# A helical minibinder on an SCP2 domain

The surface considered here lies on an SCP2 domain-containing protein from an Anaerolineales bacterium. It is made of helical segments bearing methionine, phenylalanine and glutamine side chains, with connecting loops and a short, positively charged strand. The binder was a 69-residue miniprotein built around two helices. Nothing was measured in a laboratory: every structure and every effect described was a computed prediction.

Target sequence: MAIKFPSDEWIKALSAELNASETYAQSSAAWVGDFLFVIQPDAVYQDTAYLYIDVKEGKSPDAMQTGSLDEKKAMYTVSAPYSIWRKVIEGKLDPLQSMFTGKLKVRGNMAQIQRNPKATTEFVLCATKIPTEFVG

Starting binder: QSPPLLAFREFERKNMPEMRRYVRNYVRELFEERGGEGVDEEDREERERRMLRIFRRMAYDYFVEYVLQ

In silico complex, binder last:
Amino acid sequence: MAIKFPSDEWIKALSAELNASETYAQSSAAWVGDFLFVIQPDAVYQDTAYLYIDVKEGKSPDAMQTGSLDEKKAMYTVSAPYSIWRKVIEGKLDPLQSMFTGKLKVRGNMAQIQRNPKATTEFVLCATKIPTEFVG
Amino acid sequence: QSPPLLAFREFERKNMPEMRRYVRNYVRELFEERGGEGVDEEDREERERRMLRIFRRMAYDYFVEYVLQ
């Protein structure tokens, strides 16, 4: 029913949502590049979690939870505390605004991300569709 | 200036101090990852200008999509 965030099951559910979304596929048709999402500890979540997802030409061919920054190298790394990730996934915090205000810290080709704002929005829209169980 | 751009300038002016502060810190961290004692100040300033331009464009896209509605 609800899927714990963060977890291996959760990032695989995101991959499935992306693969089922025509609007994501259209907005990201030319995109090639994988992501490592880093969920950092804060007052309500005391661990660090790493979620890997590959996205290519409108589809997501791979997704998994990893154990460290070094286990899986990705073209982009996106880092934030747990509570920020929760707000983004709940649709309470805009992903573009989060990037330009530093709430989501991106490493990688930022200009490429900037040139694809609809792909960013559609990606996060898919995440908001996952029935998610949060800590706290 | 066009009305959307004029309205964006007001939005940008209010958010610019925080955005500039974040860009300076972001670029500093990138150069520190390069092991960067003695980092060329001209290179740092150029990277800051490039990154600020990127963030301004993101802010404009957000403004048009969500604030002007």

Each variant was made from the baseline, the best design up to that point, and compared with it. All mutations were in the binder.

## The binder's paired helices

The starting design could not be placed reliably on the target. Glu18Gln/Met19Tyr/Glu29Lys, in its first helix, reduced predicted binding. The variant removed two negative charges and added a positive charge and an aromatic ring, but its position was also uncertain, so contacts could not explain the loss.

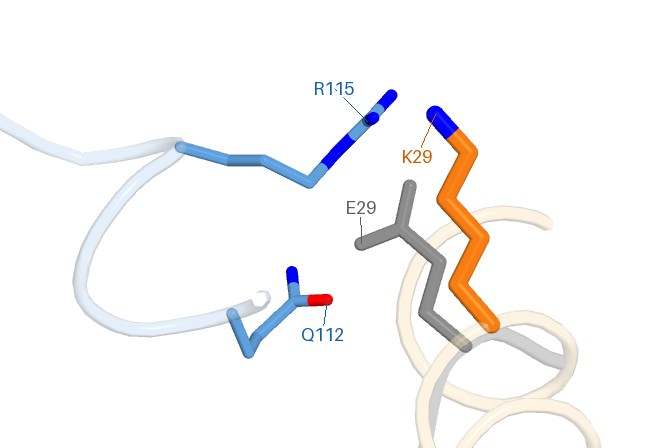
Glu29Lys near target Gln112 and Arg115, with the old binder overlaid on the new pose; in close-ups the old side chain is gray, the new one orange and the target's residues blue. Here and below, any dashes link polar atoms that lie close in one sampled model; the discussion ignores those that don't recur across predictions.

Tyr26Lys, also in the first helix, came out behind in the prediction. A flexible cation replaced a ring that could cover nonpolar surface, though neither residue had an identifiable partner.

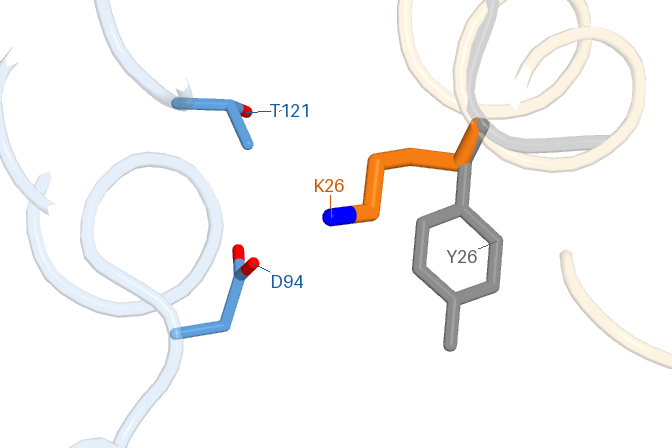
Tyr26Lys near target Asp94 and Thr121, with the old binder overlaid on the new pose.

In the second helix, Ile54Val/Met58Ala/Tyr62Asp was predicted to diminish binding. All three side chains became smaller and one gained a charge. Less nonpolar surface was left to bury, a possible cause that the unsettled model could not confirm.

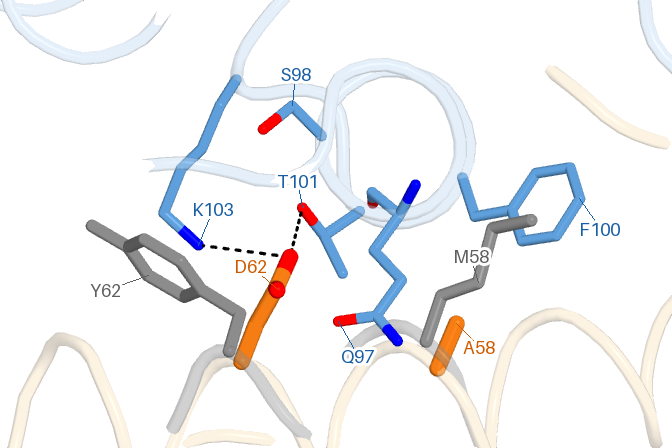
Tyr62Asp and Met58Ala with target Gln97, Phe100 and Thr101, the old binder overlaid on the new pose.

Tyr26Phe/Tyr62Phe, with one mutation in each helix, was expected to hurt. Both rings stayed but lost the hydroxyl groups that let them form hydrogen bonds. Again there were no dependable contacts to compare.

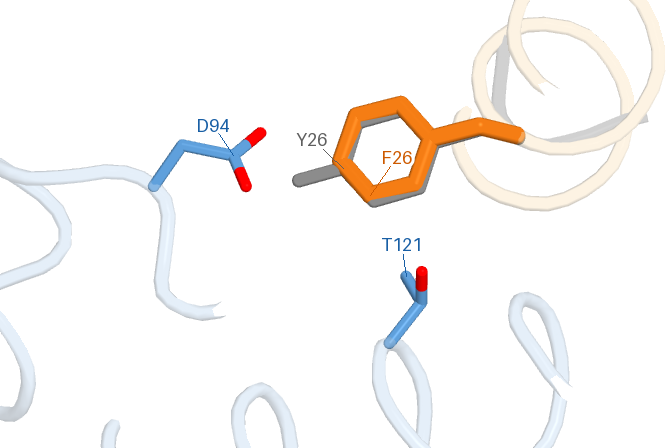
Tyr26Phe near target Asp94 and Thr121, with the old binder overlaid on the new pose.

Leu30His/Ile54Thr reduced predicted binding. It made a hydrophobic position in each helix more polar, and the binder's placement remained unresolved.

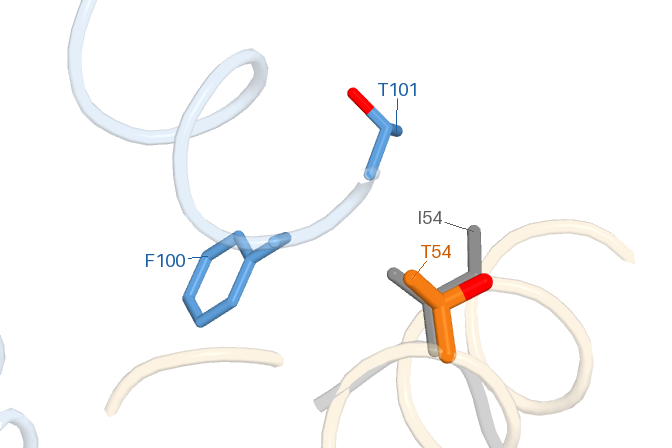
Ile54Thr near target Phe100 and Thr101, with the old binder overlaid on the new pose.

Met51Val, in the second helix, came out behind in the prediction. Valine is shorter than methionine and less suited to a helix, but no trustworthy interface showed whether either property mattered. The starting design was still the baseline.

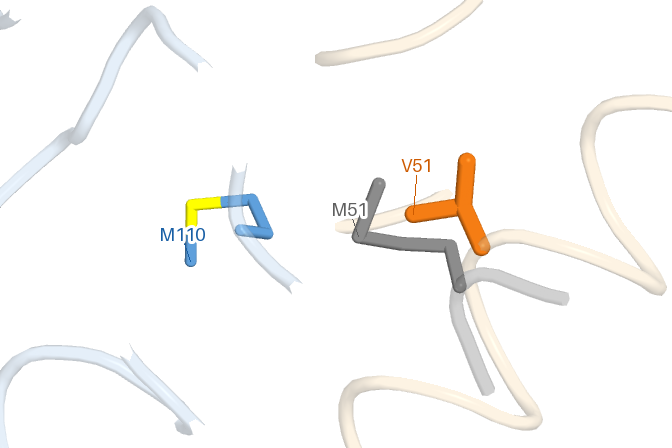
Met51Val beside target Met110.

Tyr22Asn, in the first helix, was predicted to boost binding greatly and became the baseline. The binder now had a well-defined position. Asn22 formed hydrogen bonds to the backbone of target Met99 and Phe100 and rested against Thr101 and Gly102, where a target helix gives way to a loop. Backbone carbonyls at a helix end lack their usual partners, and a short amide can supply one. Asparagine probably fitted this site where the bulky tyrosine could not.

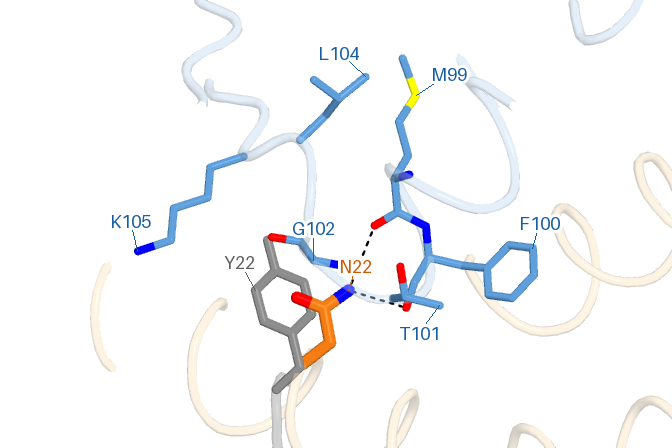
Tyr22Asn with target Met99, Phe100, Thr101 and Gly102.

## The charged strand and the Gln97 flank

Glu29Ala/Gly36Arg/Tyr62Phe sharply reduced predicted binding, and the placement became uncertain again. In the baseline, Glu29 had formed salt bridges with Lys105 and Arg107 on the target's strand. Tyr62 had lain against target Asp94, Gln97 and Phe100, with a hydrogen bond to Gln97. Gly36, in the binder's loop, had no lasting partner. The variant thus removed polar groups from two separate parts of the interface, and their shares of the loss could not be distinguished.

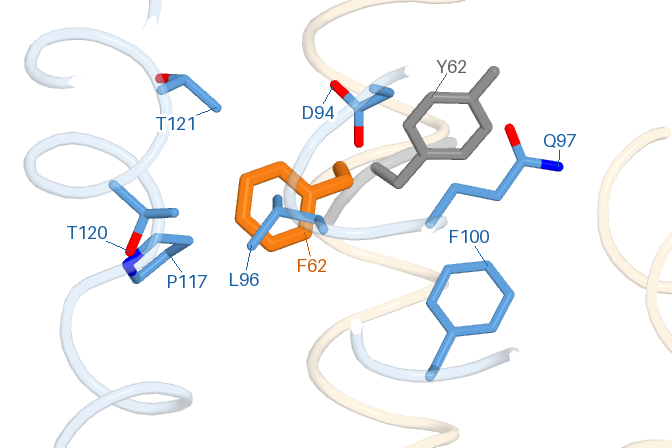
Tyr62Phe with target Asp94, Gln97 and Phe100, the variant overlaid on the earlier pose.

Asn25Glu/Arg57Lys/Asp61Ser improved predicted binding and was carried forward. Asn25, in the first helix, had made no steady contact, whereas Glu25 formed a salt bridge with target Lys105. In the second helix, Lys57 kept the contact with target Gln114, and Ser61 kept the one with Pro117 while removing a charge beside that nonpolar ring. Binder Phe11 and Asn15 lost touch with target Phe100. The new ion pair was a plausible source of the gain, but the mutations were not tested separately.

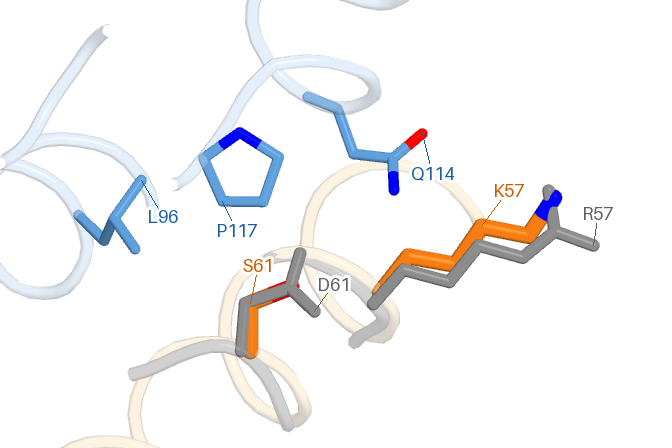
Asp61Ser and Arg57Lys with target Leu96, Gln114 and Pro117.

Tyr62Phe alone came out far behind in the prediction. The ring still met target Gln97 and Phe100 and now touched Leu96, but the Gln97 hydrogen bond and the Asp94 contact were gone. The first helix was affected too. Asn22 exchanged its backbone bonds to target Met99 and Phe100 for one to Thr101, and Glu29 lost its salt bridge to Lys105. New contacts from binder Phe11 to target Phe100 and from Met19 to Thr101 did not compensate. A single hydroxyl apparently helped to align the whole binder.

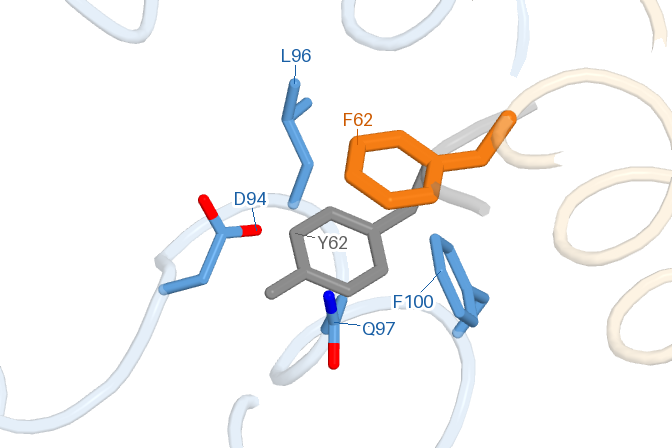
Tyr62Phe with target Asp94, Leu96, Gln97 and Phe100, the old binder overlaid on the new pose.

With Gly36Arg, predicted binding was essentially unchanged, and the baseline was kept. Neither residue at this loop position engaged the target steadily, although binder Phe11 regained contact with target Phe100. This suggested that the arginine had contributed little to the loss seen with Glu29Ala/Gly36Arg/Tyr62Phe.

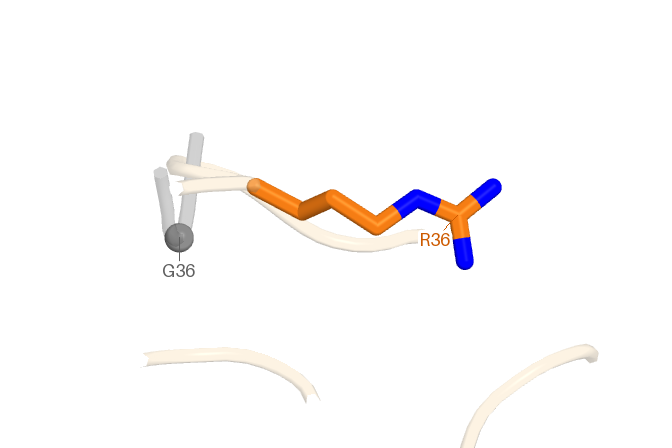
Gly36Arg, with no target residue close enough to be drawn.

## Around Phe100 and Met110

Asn22Leu/Lys57Ser/Ser61Met was expected to hurt badly, and it left no reliable pose. Leucine is close to asparagine in size, but its side chain cannot hydrogen bond to the backbone of target Met99 and Phe100. Lys57, beside target Gln114, was also shortened, and Ser61, beside Pro117, was enlarged. Loss of the amide was a likely cause, though not an isolated one.

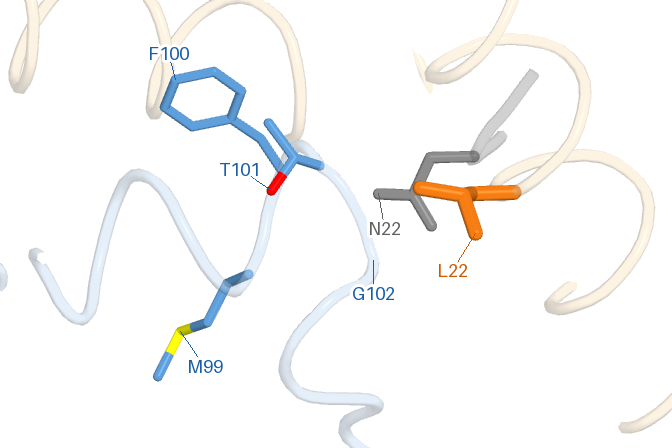
Asn22Leu with target Met99, Phe100, Thr101 and Gly102.

Predicted binding was greatly reduced by Glu25Met/Glu33Arg/Ile54Thr, which also had no settled position. Glu25 and Glu33, in the first helix, had paired with target Lys105 and Arg107 respectively. One charge was now removed and the other reversed, risking repulsion. Ile54 had covered target Met110, Ala111 and Gln114, a job for which the smaller, polar threonine seemed less suited. Any of these changes could have contributed.

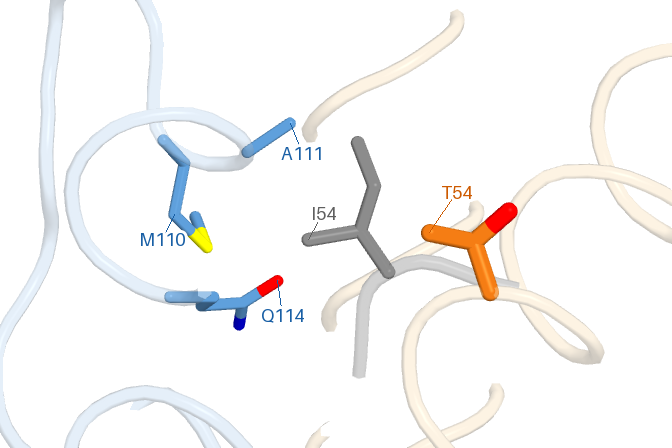
Ile54Thr with target Met110, Ala111 and Gln114.

Met19Tyr, in the first helix, was predicted to diminish binding severely. Met19 had leaned on target Phe100, and with tyrosine there the binder could no longer be placed with confidence. Methionine can bend around an aromatic ring, whereas the wider, rigid tyrosine may have crowded the site or disturbed the binder's own helices.

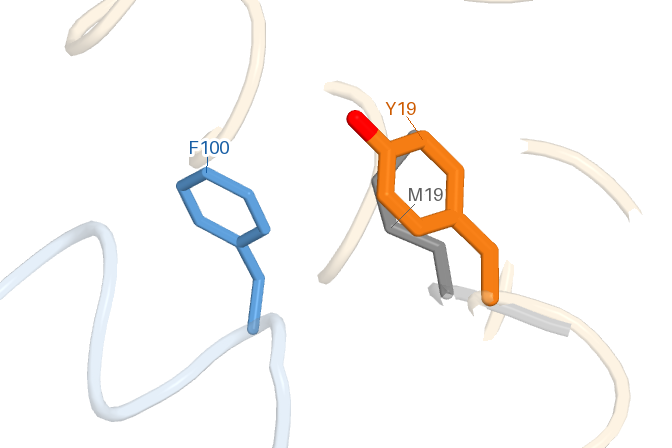
Met19Tyr beside target Phe100.

## The Pro117 rim and the adjoining center

Glu65Met/Tyr66His, near the end of the second helix, came out ahead in the prediction and became the baseline. Glu65 had only grazed target Lys118, while Met65 lay against both Pro117 and Lys118. Proline's ring and lysine's hydrocarbon stem both offer surface that suits methionine. Tyr66 had touched target Asp94 and Thr121; His66 gave up Thr121 but formed a hydrogen bond to Asp94. Binder Phe11 also returned to target Phe100, and Tyr62 added a contact with Leu96. Either mutation, or both, could have produced the gain.

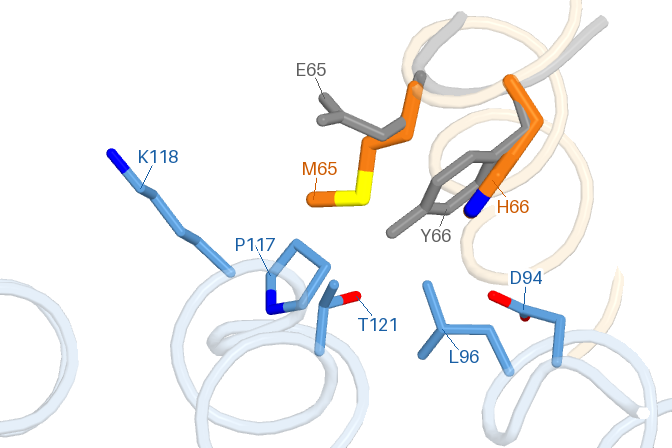
Glu65Met and Tyr66His with target Asp94, Pro117, Lys118 and Thr121.

For Asn22Gln/Ser61Leu/Tyr62Arg, predicted binding fell steeply and the pose became unreliable. Glutamine kept the amide but added a carbon, which may have misaligned it with the backbone of target Met99 and Phe100. Leucine brought bulk next to Pro117. Arginine removed the ring that had spanned target Asp94, Leu96, Gln97 and Phe100. With all three changed, the variant could not show whether glutamine alone would be tolerated.

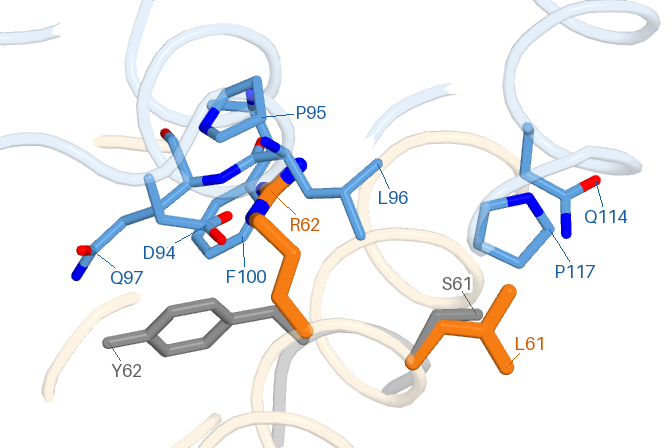
Tyr62Arg and Ser61Leu with target Asp94, Gln97, Phe100 and Pro117, the variant overlaid on the earlier pose.

Asn15Val/Asn22Val/Phe55Val came out far behind in the prediction, with no clear placement. Asn15 had only brushed target Phe100, but Asn22 had supplied backbone hydrogen bonds, and Phe55, in the second helix, had bridged target Phe100 and Met110. Valine could replace neither the amide nor the ring's reach, and three β-branched residues may also have weakened the helices.

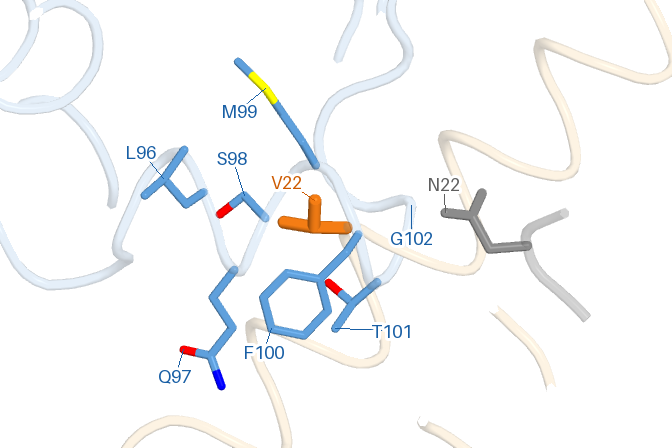
Asn22Val with target Met99, Phe100, Thr101 and Gly102, the variant overlaid on the earlier pose.

Met58Asn, in the second helix, was expected to hurt greatly. Met58 had nestled among target Leu96, Met99, Phe100, Met110 and Gln114, and without it the binder's position was uncertain. A short amide presumably left this largely hydrophobic site underfilled and its own polar groups poorly satisfied. The residue type that suited a backbone edge at position 22 did not suit this nonpolar center.

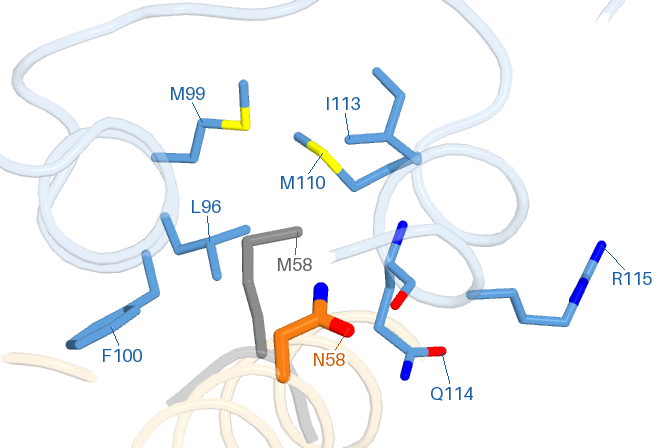
Met58Asn with target Leu96, Met99, Phe100, Met110 and Gln114, the variant overlaid on the earlier pose.

## The complete interface

The best design carried Tyr22Asn/Asn25Glu/Arg57Lys/Asp61Ser/Glu65Met/Tyr66His. Its predicted binding was greatly improved over the start, and its interface was modelled with confidence.

Final binder: QSPPLLAFREFERKNMPEMRRNVREYVRELFEERGGEGVDEEDREERERRMLRIFRKMAYSYFVMHVLQ

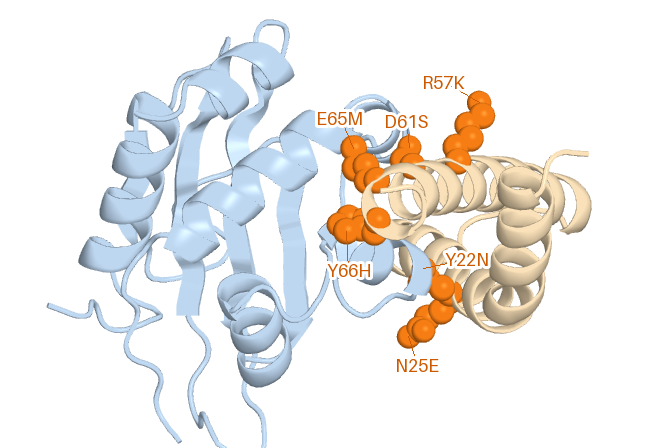
The whole final complex, with the target pale blue, the binder pale orange and the side chains that differ from the start as orange spheres.

The predictions favored a hydrophobic center held in register by polar groups. Target Leu96, Met99, Phe100 and Met110 formed that center, covered by binder Met19, Met51, Ile54, Phe55 and Met58. Single mutations supported keeping a flexible, nonpolar side chain at positions 19 and 58. The clearest polar preferences were asparagine at 22, bonding to the backbone of target Met99 and Phe100, and tyrosine at 62, bonding to Gln97. Binder Tyr26 also bonded to the backbone of target Val106, though it was never varied once the pose was defined.

At the edges, where the evidence came from combined mutations, the predictions favored glutamates at binder positions 25, 29 and 33 opposite target Lys105 and Arg107. They also favored a small residue at 61 beside Pro117, methionine at 65 over Pro117 and Lys118, and histidine at 66 as a partner for Asp94. The changes they argued against were removing the amide at 22 or the hydroxyl at 62, placing a bulky ring at 19 or a short polar residue at 58, and, less certainly, removing or reversing the negative charges facing the target's basic strand.